Refining a helical minibinder against a PD(D/E)XK endonuclease domain

The target is a PD(D/E)XK endonuclease domain-containing protein from Heliobacteriaceae, and the sequence used here may be just one domain of it.

Target sequence: MASIRSLGDAREVMVAGFLLLAGYNVSKPLSGASKYDLIVEKNGVCIKVQVKNLKRDPEYKNSPTPVYNLEVSSTNIETGKQVAYKPSEVDVIIGYNVEERCFVAVPLADFDGKTSGVVHSRDGLRSNYFHSWSALEEFVNNALSRKA

The starting binder has 72 residues: DEDDEELEEELEEVLEKGSKVFSELGGDGKLKDLFDMFVEKYISDDDLSAKEKMALVIMFISNMAFMAKAQQ

Co-folded model of the target and the binder:
């Protein structure tokens, strides 16, 4: 009934907790109209964050190091098609795998308009974002530099 | 039945432990508030079975404790 949605909501709350531990403030929009799940803030800089399930990529099931896939799109209700997030809608995508206890935080721009992308846990595409909040720190630092 | 009653008792014990863990993590009470909101919103939900609630609570507590330790 609502259990799948409840699990997705719980993932968002877990990620919010991780961000609080990392020293960020976290807010959630009152309405569901926005394309982001959370507003993440540090030093006055607000970041639009979408939280996604981070899943093992089935095409890499035999890889010696884990490889994941991250969806960076929403489903158009009327057409059923995947629509990539626009830069105006989301700044950073955070994927979290609850079972493996791992996360990734990737700037939306890194996906270059695609609807999904691969994340290597080590020595590969987007591995510099794996288990790192650097995407958020870089966003904050860049925004503060522009204001200075 | 008897299994459900036992799970509900275990759930209450896990919630008490979780409340203490989140209180001790710090954040000026923000993490304790987050745990309380999680419990109110998702664990009090009548749409979930006691087994599903237990899995979510254990998952939340263990993931938070793991991430807190990883950041030390």
């Amino acid at each position: 009934m609502a259990s799948i949605r409840s699990l997705g909501d719980a993932r968002e709350v877990m990620v919010a907790g991780f961000l609080l531990l990392a020293g960020y403030n976290v807010s959630k929009p009152l309405s569901g109209a926005s394309k982001y799940d959370l507003i993440v803030e540090k030093n006055g800089v607000c970041i639009k964050v979408q939280v996604k399930n981070l899943k093992r990529d089935p095409e890499y099931k035999n890889s010696p190091t884990p490889v994941y896939n991250l969806e960076v799109s929403s489903t158009n209700i009327e057409t059923g098609k995947q629509v990539a997030y626009k830069p105006s809608e989301v700044d950073v995508i955070i994927g979290y795998n609850v079972e493996e206890r791992c996360f990734v935080a990737v700037p939306l721009a890194d996906f270059d308009g695609k609807t999904s992308g691969v994340v290597h846990s080590r020595d590969g595409l987007r591995s510099n974002y794996f288990h790192s909040w650097s995407a958020l720190e870089e966003f904050v630092n860049n925004a503060l530099s522009r204001k200075a | 039945d008897e299994d459900d009653e036992e799970l509900e008792e275990e759930l209450e014990e896990v919630l008490e432990k979780g409340s203490k863990v989140f209180s001790e993590l710090g954040g000026d009470g923000k993490l304790k508030d987050l745990f309380d909101m999680f419990v109110e919103k998702y664990i009090s939900d009548d749409d979930l079975s006691a087994k599903e609630k237990m899995a979510l609570v254990i998952m939340f507590i263990s993931n938070m404790a793991f991430m807190a330790k990883a950041q030390q």

The site centres on a largely nonpolar face of a target helix, formed by A10, V13, M14, G17, F18, L20 and L21, with the target's Y96, V98, R101 and F103 alongside. The binder meets it with its second and third helices.

Nothing here has been measured in a laboratory: both the structures and the effects on binding are a model's predictions. Each design makes one replacement in the parent, the best binder up to that point, and is compared with it.

The first design, F60E in the binder's third helix, is predicted to bind far more weakly. In the parent, the phenylalanine ring lies against the target's V13 and M14, in the middle of the site. With glutamate there, the model cannot place the binder reliably. The likely cost is that of burying a charge on a nonpolar surface while giving up the ring that covers it.

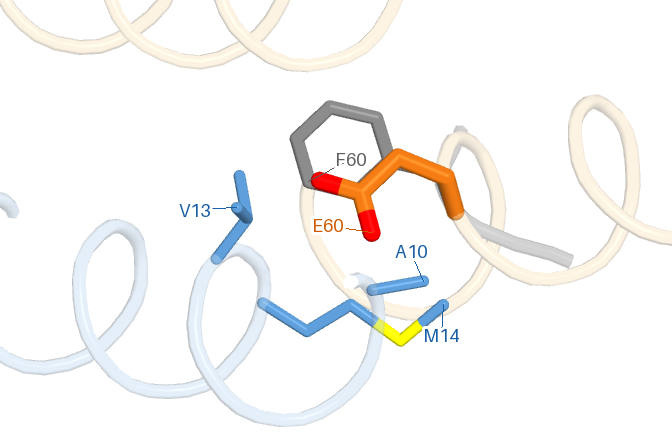
F60E laid onto the parent's pose, with the old side chain in gray, the new one in orange and target residues A10, V13 and M14 in blue. In every panel, a dashed line is a polar contact in that particular model; the text goes by what most predictions agree on, which may be fewer bonds.

With Q71M, near the end of the third helix, the binder is predicted to bind more tightly. Glutamine only grazes the target's F18, L21, A22 and W133, whereas methionine settles against L21 and A22. The two side chains are similar in length, so the gain probably comes from offering this hydrophobic patch a nonpolar tip in place of an amide. This design becomes the parent.

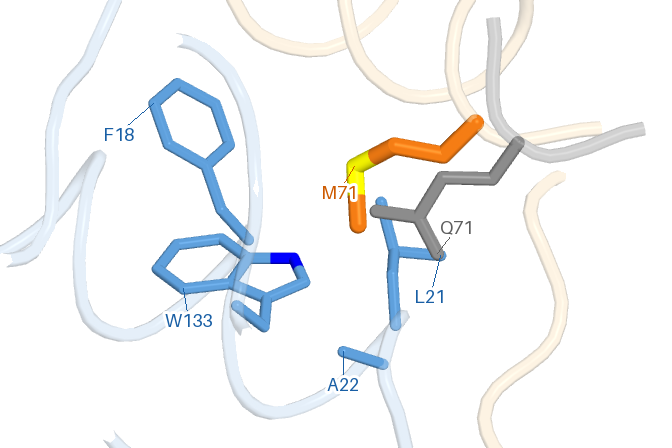
Q71M with target residues F18, L21, A22 and W133.

L34I, in the second helix, leaves predicted binding about the same. Leucine rests on the target's V13, while isoleucine meets G17 and L20 instead. Other contacts shift too, and binder K30 loses its hydrogen bond to target N25. Either aliphatic shape seems acceptable here, and the parent keeps leucine.

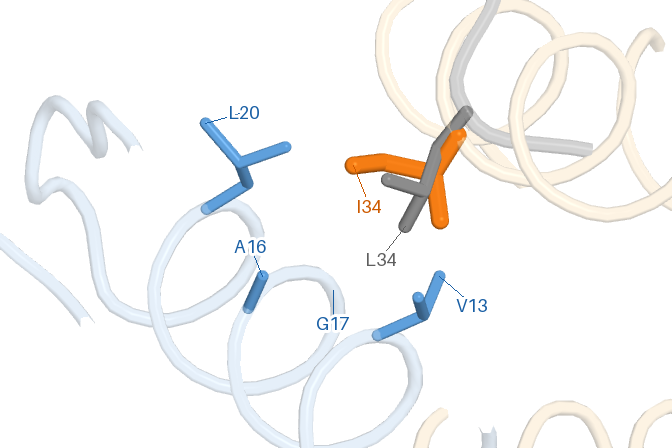
L34I beside the target's V13, A16, G17 and L20.

The third-helix replacement L56R gives a design predicted to bind much more weakly. Leucine lightly brushes the target's A2, S6 and A10, while arginine only skims its R5. Binder F38 also loses target A10, and binder M71 loses target A22. Bringing two positive charges together may unsettle the fit, so even a lightly engaged position can be costly to change.

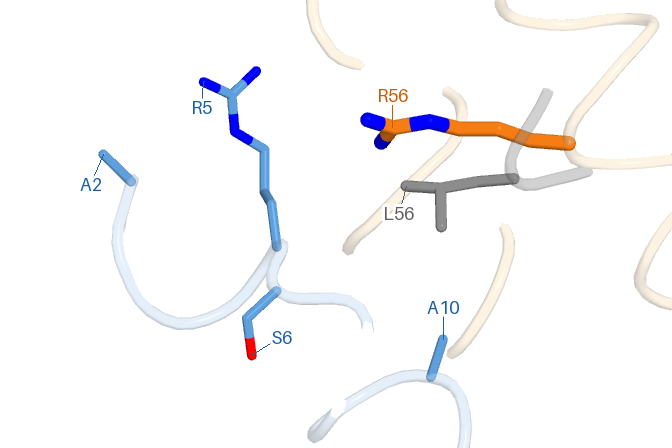
L56R with the target's A2, R5, S6 and A10.

Making F38Y in the second helix yields a binder predicted to bind far more tightly. Both rings lie on the target's A10 and V13, so the local contacts do not explain the gain. Elsewhere, binder L56, N63 and M67 pick up target S6, V98 and R101 respectively, while binder K30 and L31 let go of target N25 and L20. The added hydroxyl may favor a slightly different seating of the whole binder. Y38 joins M71 in the parent.

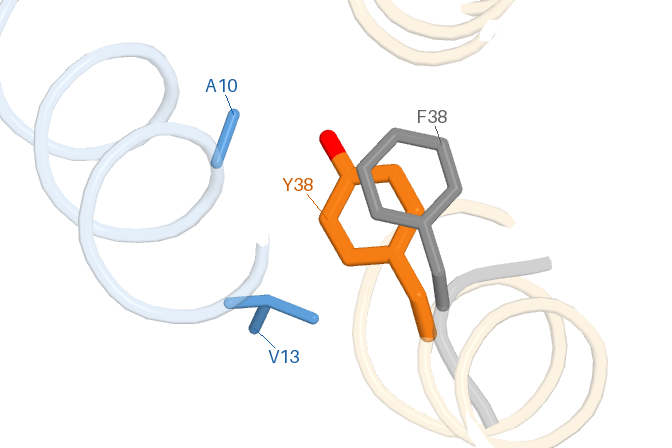
F38Y next to target residues A10 and V13.

M59Q, in the third helix, is predicted to make the binder hold more weakly. Methionine spans the target's L7, M14 and V98, and glutamine keeps only V98. A new contact between binder E52 and target M1 does not make up the difference. A polar amide appears to be a poor match for this hydrophobic cluster, and methionine stays.

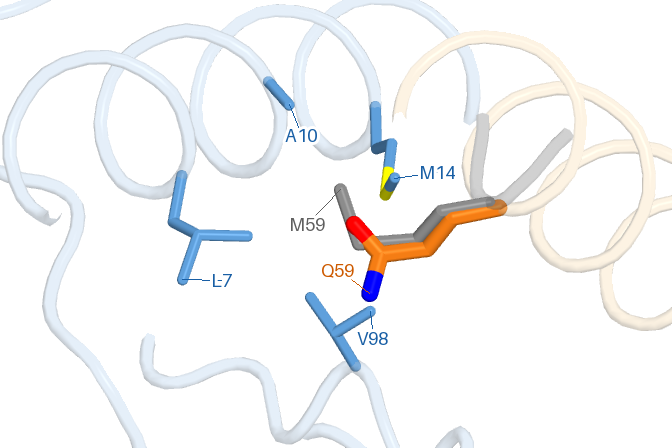
M59Q among the target's L7, A10, M14 and V98.

A design carrying G27F, in the loop between the first two helices, is predicted to bind far more weakly. Glycine hardly reaches the target's L21, and phenylalanine does make firm contact with it. However, binder L31, M67 and M71 lose target G17, R101 and A22 respectively. The ring may push the binder out of place, or the loop may need a backbone shape that glycine adopts most easily.

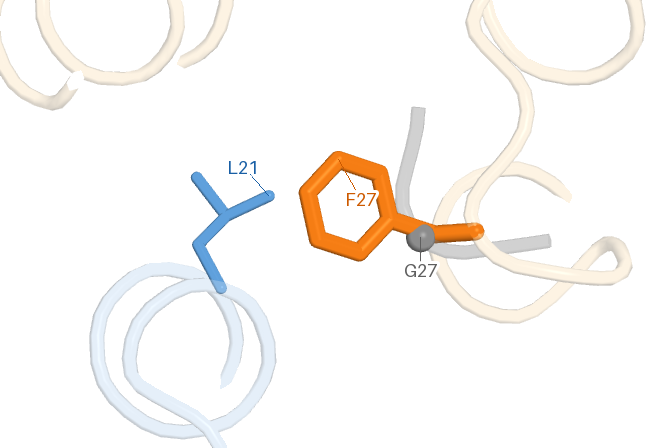
G27F and target residue L21.

With M71A in the third helix, the design is predicted to bind more weakly. In the current parent, methionine covers the target's F18, L21 and A22, but alanine makes no lasting contact. Read alongside Q71M, this suggests that the position needs reach as well as nonpolar character. The parent retains M71.

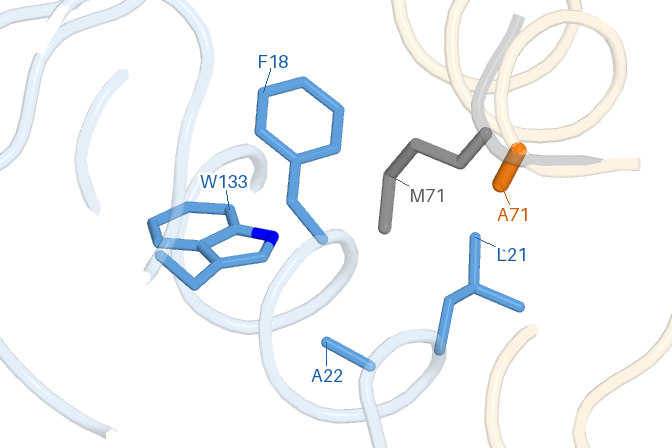
M71A with F18, L21, A22 and W133 of the target.

The loop replacement G27M produces a binder predicted to bind much more weakly. Glycine sits at the fringe of the target's L21, and with methionine no trustworthy arrangement of the complex emerges. Since a flexible chain and a rigid ring both fare badly, the loop probably depends on glycine's small size or backbone freedom.

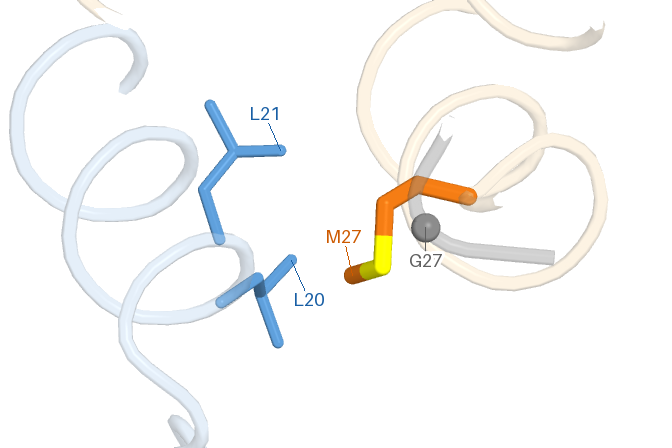
G27M near the target's L20 and L21.

L31Y, early in the second helix, is predicted to bind far more weakly than the parent. Leucine fits against the target's G17 and L21, whereas the tyrosine design cannot be positioned with any certainty. Because target G17 has no side chain, the helices can approach closely there, which plausibly leaves too little room for a long ring with a polar tip.

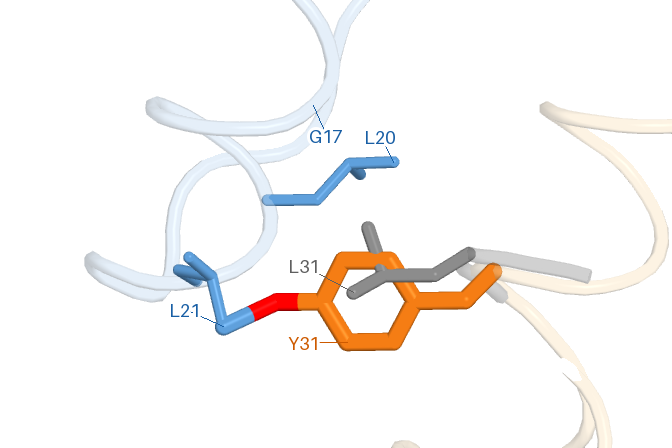
L31Y with target residues G17, L20 and L21.

When the third helix carries M59G, the binder is predicted to bind far more weakly. Methionine's contacts with the target's L7, M14 and V98 shrink to a faint touch on M14, and binder N63 and M71 lose target V98 and A22. The penalty exceeds that of glutamine, which fits the idea that filling this space matters. Glycine may also destabilize the helix.

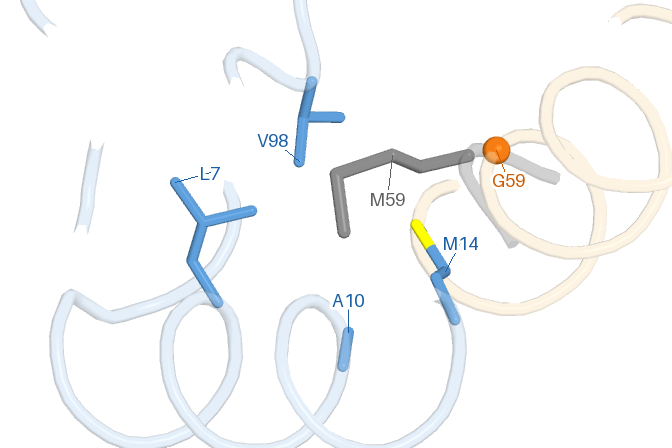
M59G with L7, A10, M14 and V98 of the target.

The L34Y design, altered in the second helix, is predicted to bind much more weakly. The parent's leucine leans on target V13, but the modelled complex with tyrosine is too uncertain for its contacts to be read. Given that isoleucine is tolerated, the space seems suited to a medium-sized aliphatic side chain, with tyrosine too bulky or too polar.

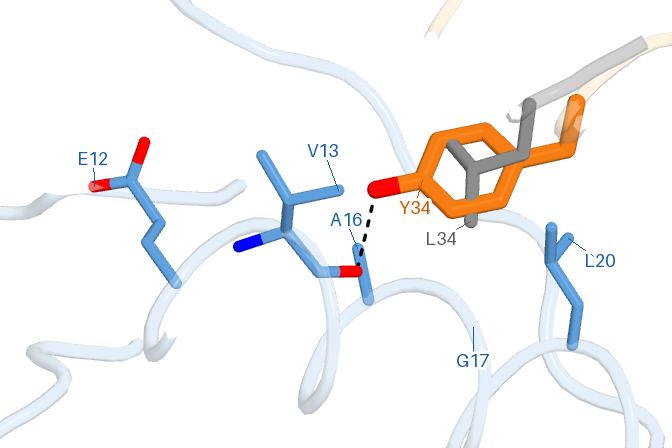
L34Y alongside the target's E12, V13, A16, G17 and L20.

D45H, in the loop between the second and third helices, makes no appreciable difference to predicted binding. Neither aspartate nor histidine stays in touch with the target, which probably explains why removing the negative charge matters so little. The parent keeps D45.

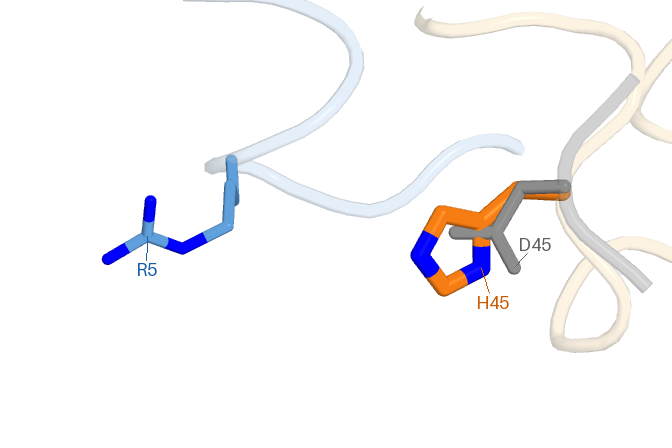
D45H and the target's R5.

With A55E in the third helix, the binder is predicted to bind more tightly. Alanine has no persistent contact, while glutamate just reaches the target's M1 and A2, and binder Y42 gains target V13. Attraction to the target's positively charged amino terminus is one possible cause, though such light contacts cannot settle it, and that charge would be absent if the natural chain starts earlier. E55 is carried into the parent.

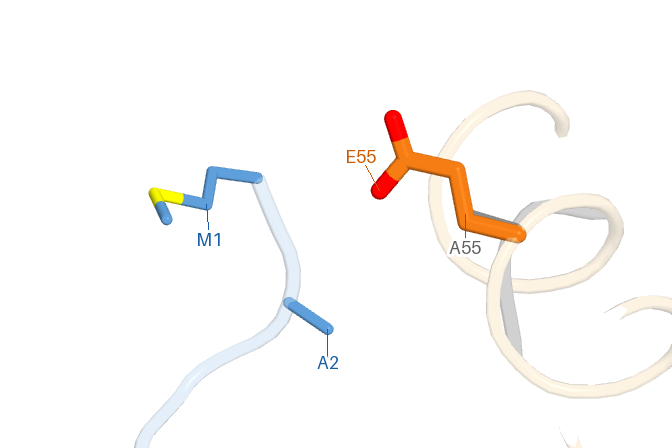
A55E beside target residues M1 and A2.

L25I, in the first helix, is predicted to bind about as tightly as the parent. Neither side chain engages the target, and exchanging similar hydrophobic residues away from the interface presumably disturbs little. The replacement is not kept.

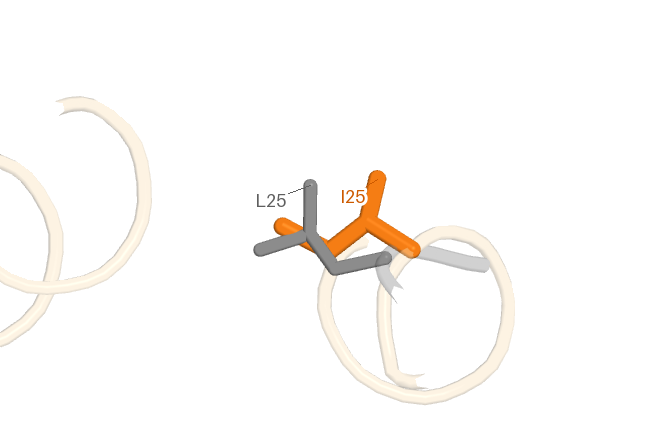
L25I, with no target residue close enough to be drawn.

Y38F restores the starting residue in the second helix, and the design is predicted to bind far more weakly. Once again, both rings contact the target's A10 and V13. Binder L31 regains target L20 and binder E55 forms a hydrogen bond to the backbone of target M1, but binder M67 loses target R101. That contact accompanies tyrosine in both directions, supporting the inference that the hydroxyl influences how the binder sits. Tyrosine stays.

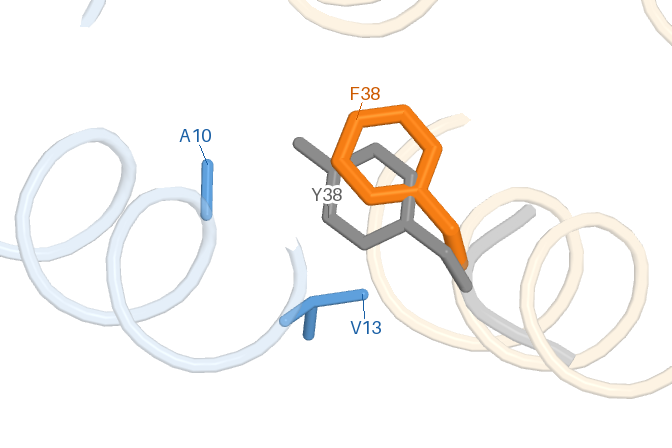
Y38F with the target's A10 and V13.

The best design overall combines F38Y, A55E and Q71M. It is predicted to bind far more tightly than the starting binder, and its interface is modelled with confidence.

Final sequence: DEDDEELEEELEEVLEKGSKVFSELGGDGKLKDLFDMYVEKYISDDDLSAKEKMELVIMFISNMAFMAKAMQ

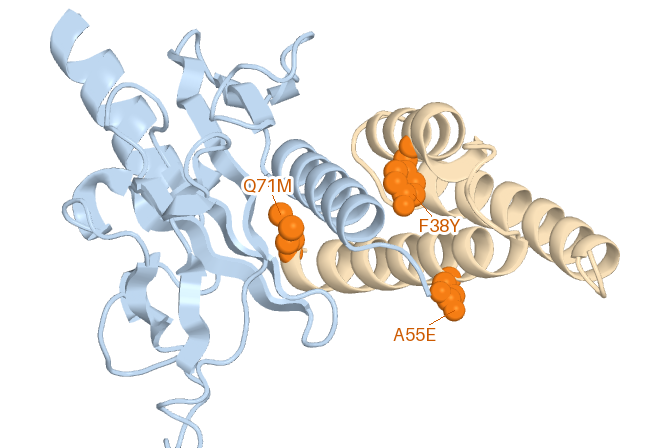
The whole final complex, with the target in pale blue, the binder in pale orange and the side chains changed by F38Y, A55E and Q71M as orange spheres.

For this target, the predictions favor a broad nonpolar face built from two helices. On the binder's second helix, that means leucine at 31 against target G17 and L21, leucine or isoleucine at 34, and tyrosine in preference to phenylalanine at 38, over target A10 and V13. On the third, it means phenylalanine at 60 over target V13 and M14, and long nonpolar side chains at 59 and 71. Methionine serves at both, reaching the target's L7, M14 and V98 from the first and its F18, L21, A22 and W133 from the second.

Polar groups fit mainly toward the edges. Glutamate is favored over alanine at binder position 55, and in the final model binder S62 and N63 form hydrogen bonds to target R101 and Y96, while binder M67 lies among target F18, Y96, R101 and F103. Positions 62, 63 and 67 are never varied, so their value is inferred from the structure alone.

The predictions argue against a negative charge at binder position 60, arginine at 56, polar or very short side chains at 59 and 71, tyrosine at 31 or 34, and large residues in place of G27. They favor keeping the whole face well seated over adding a contact in any one spot.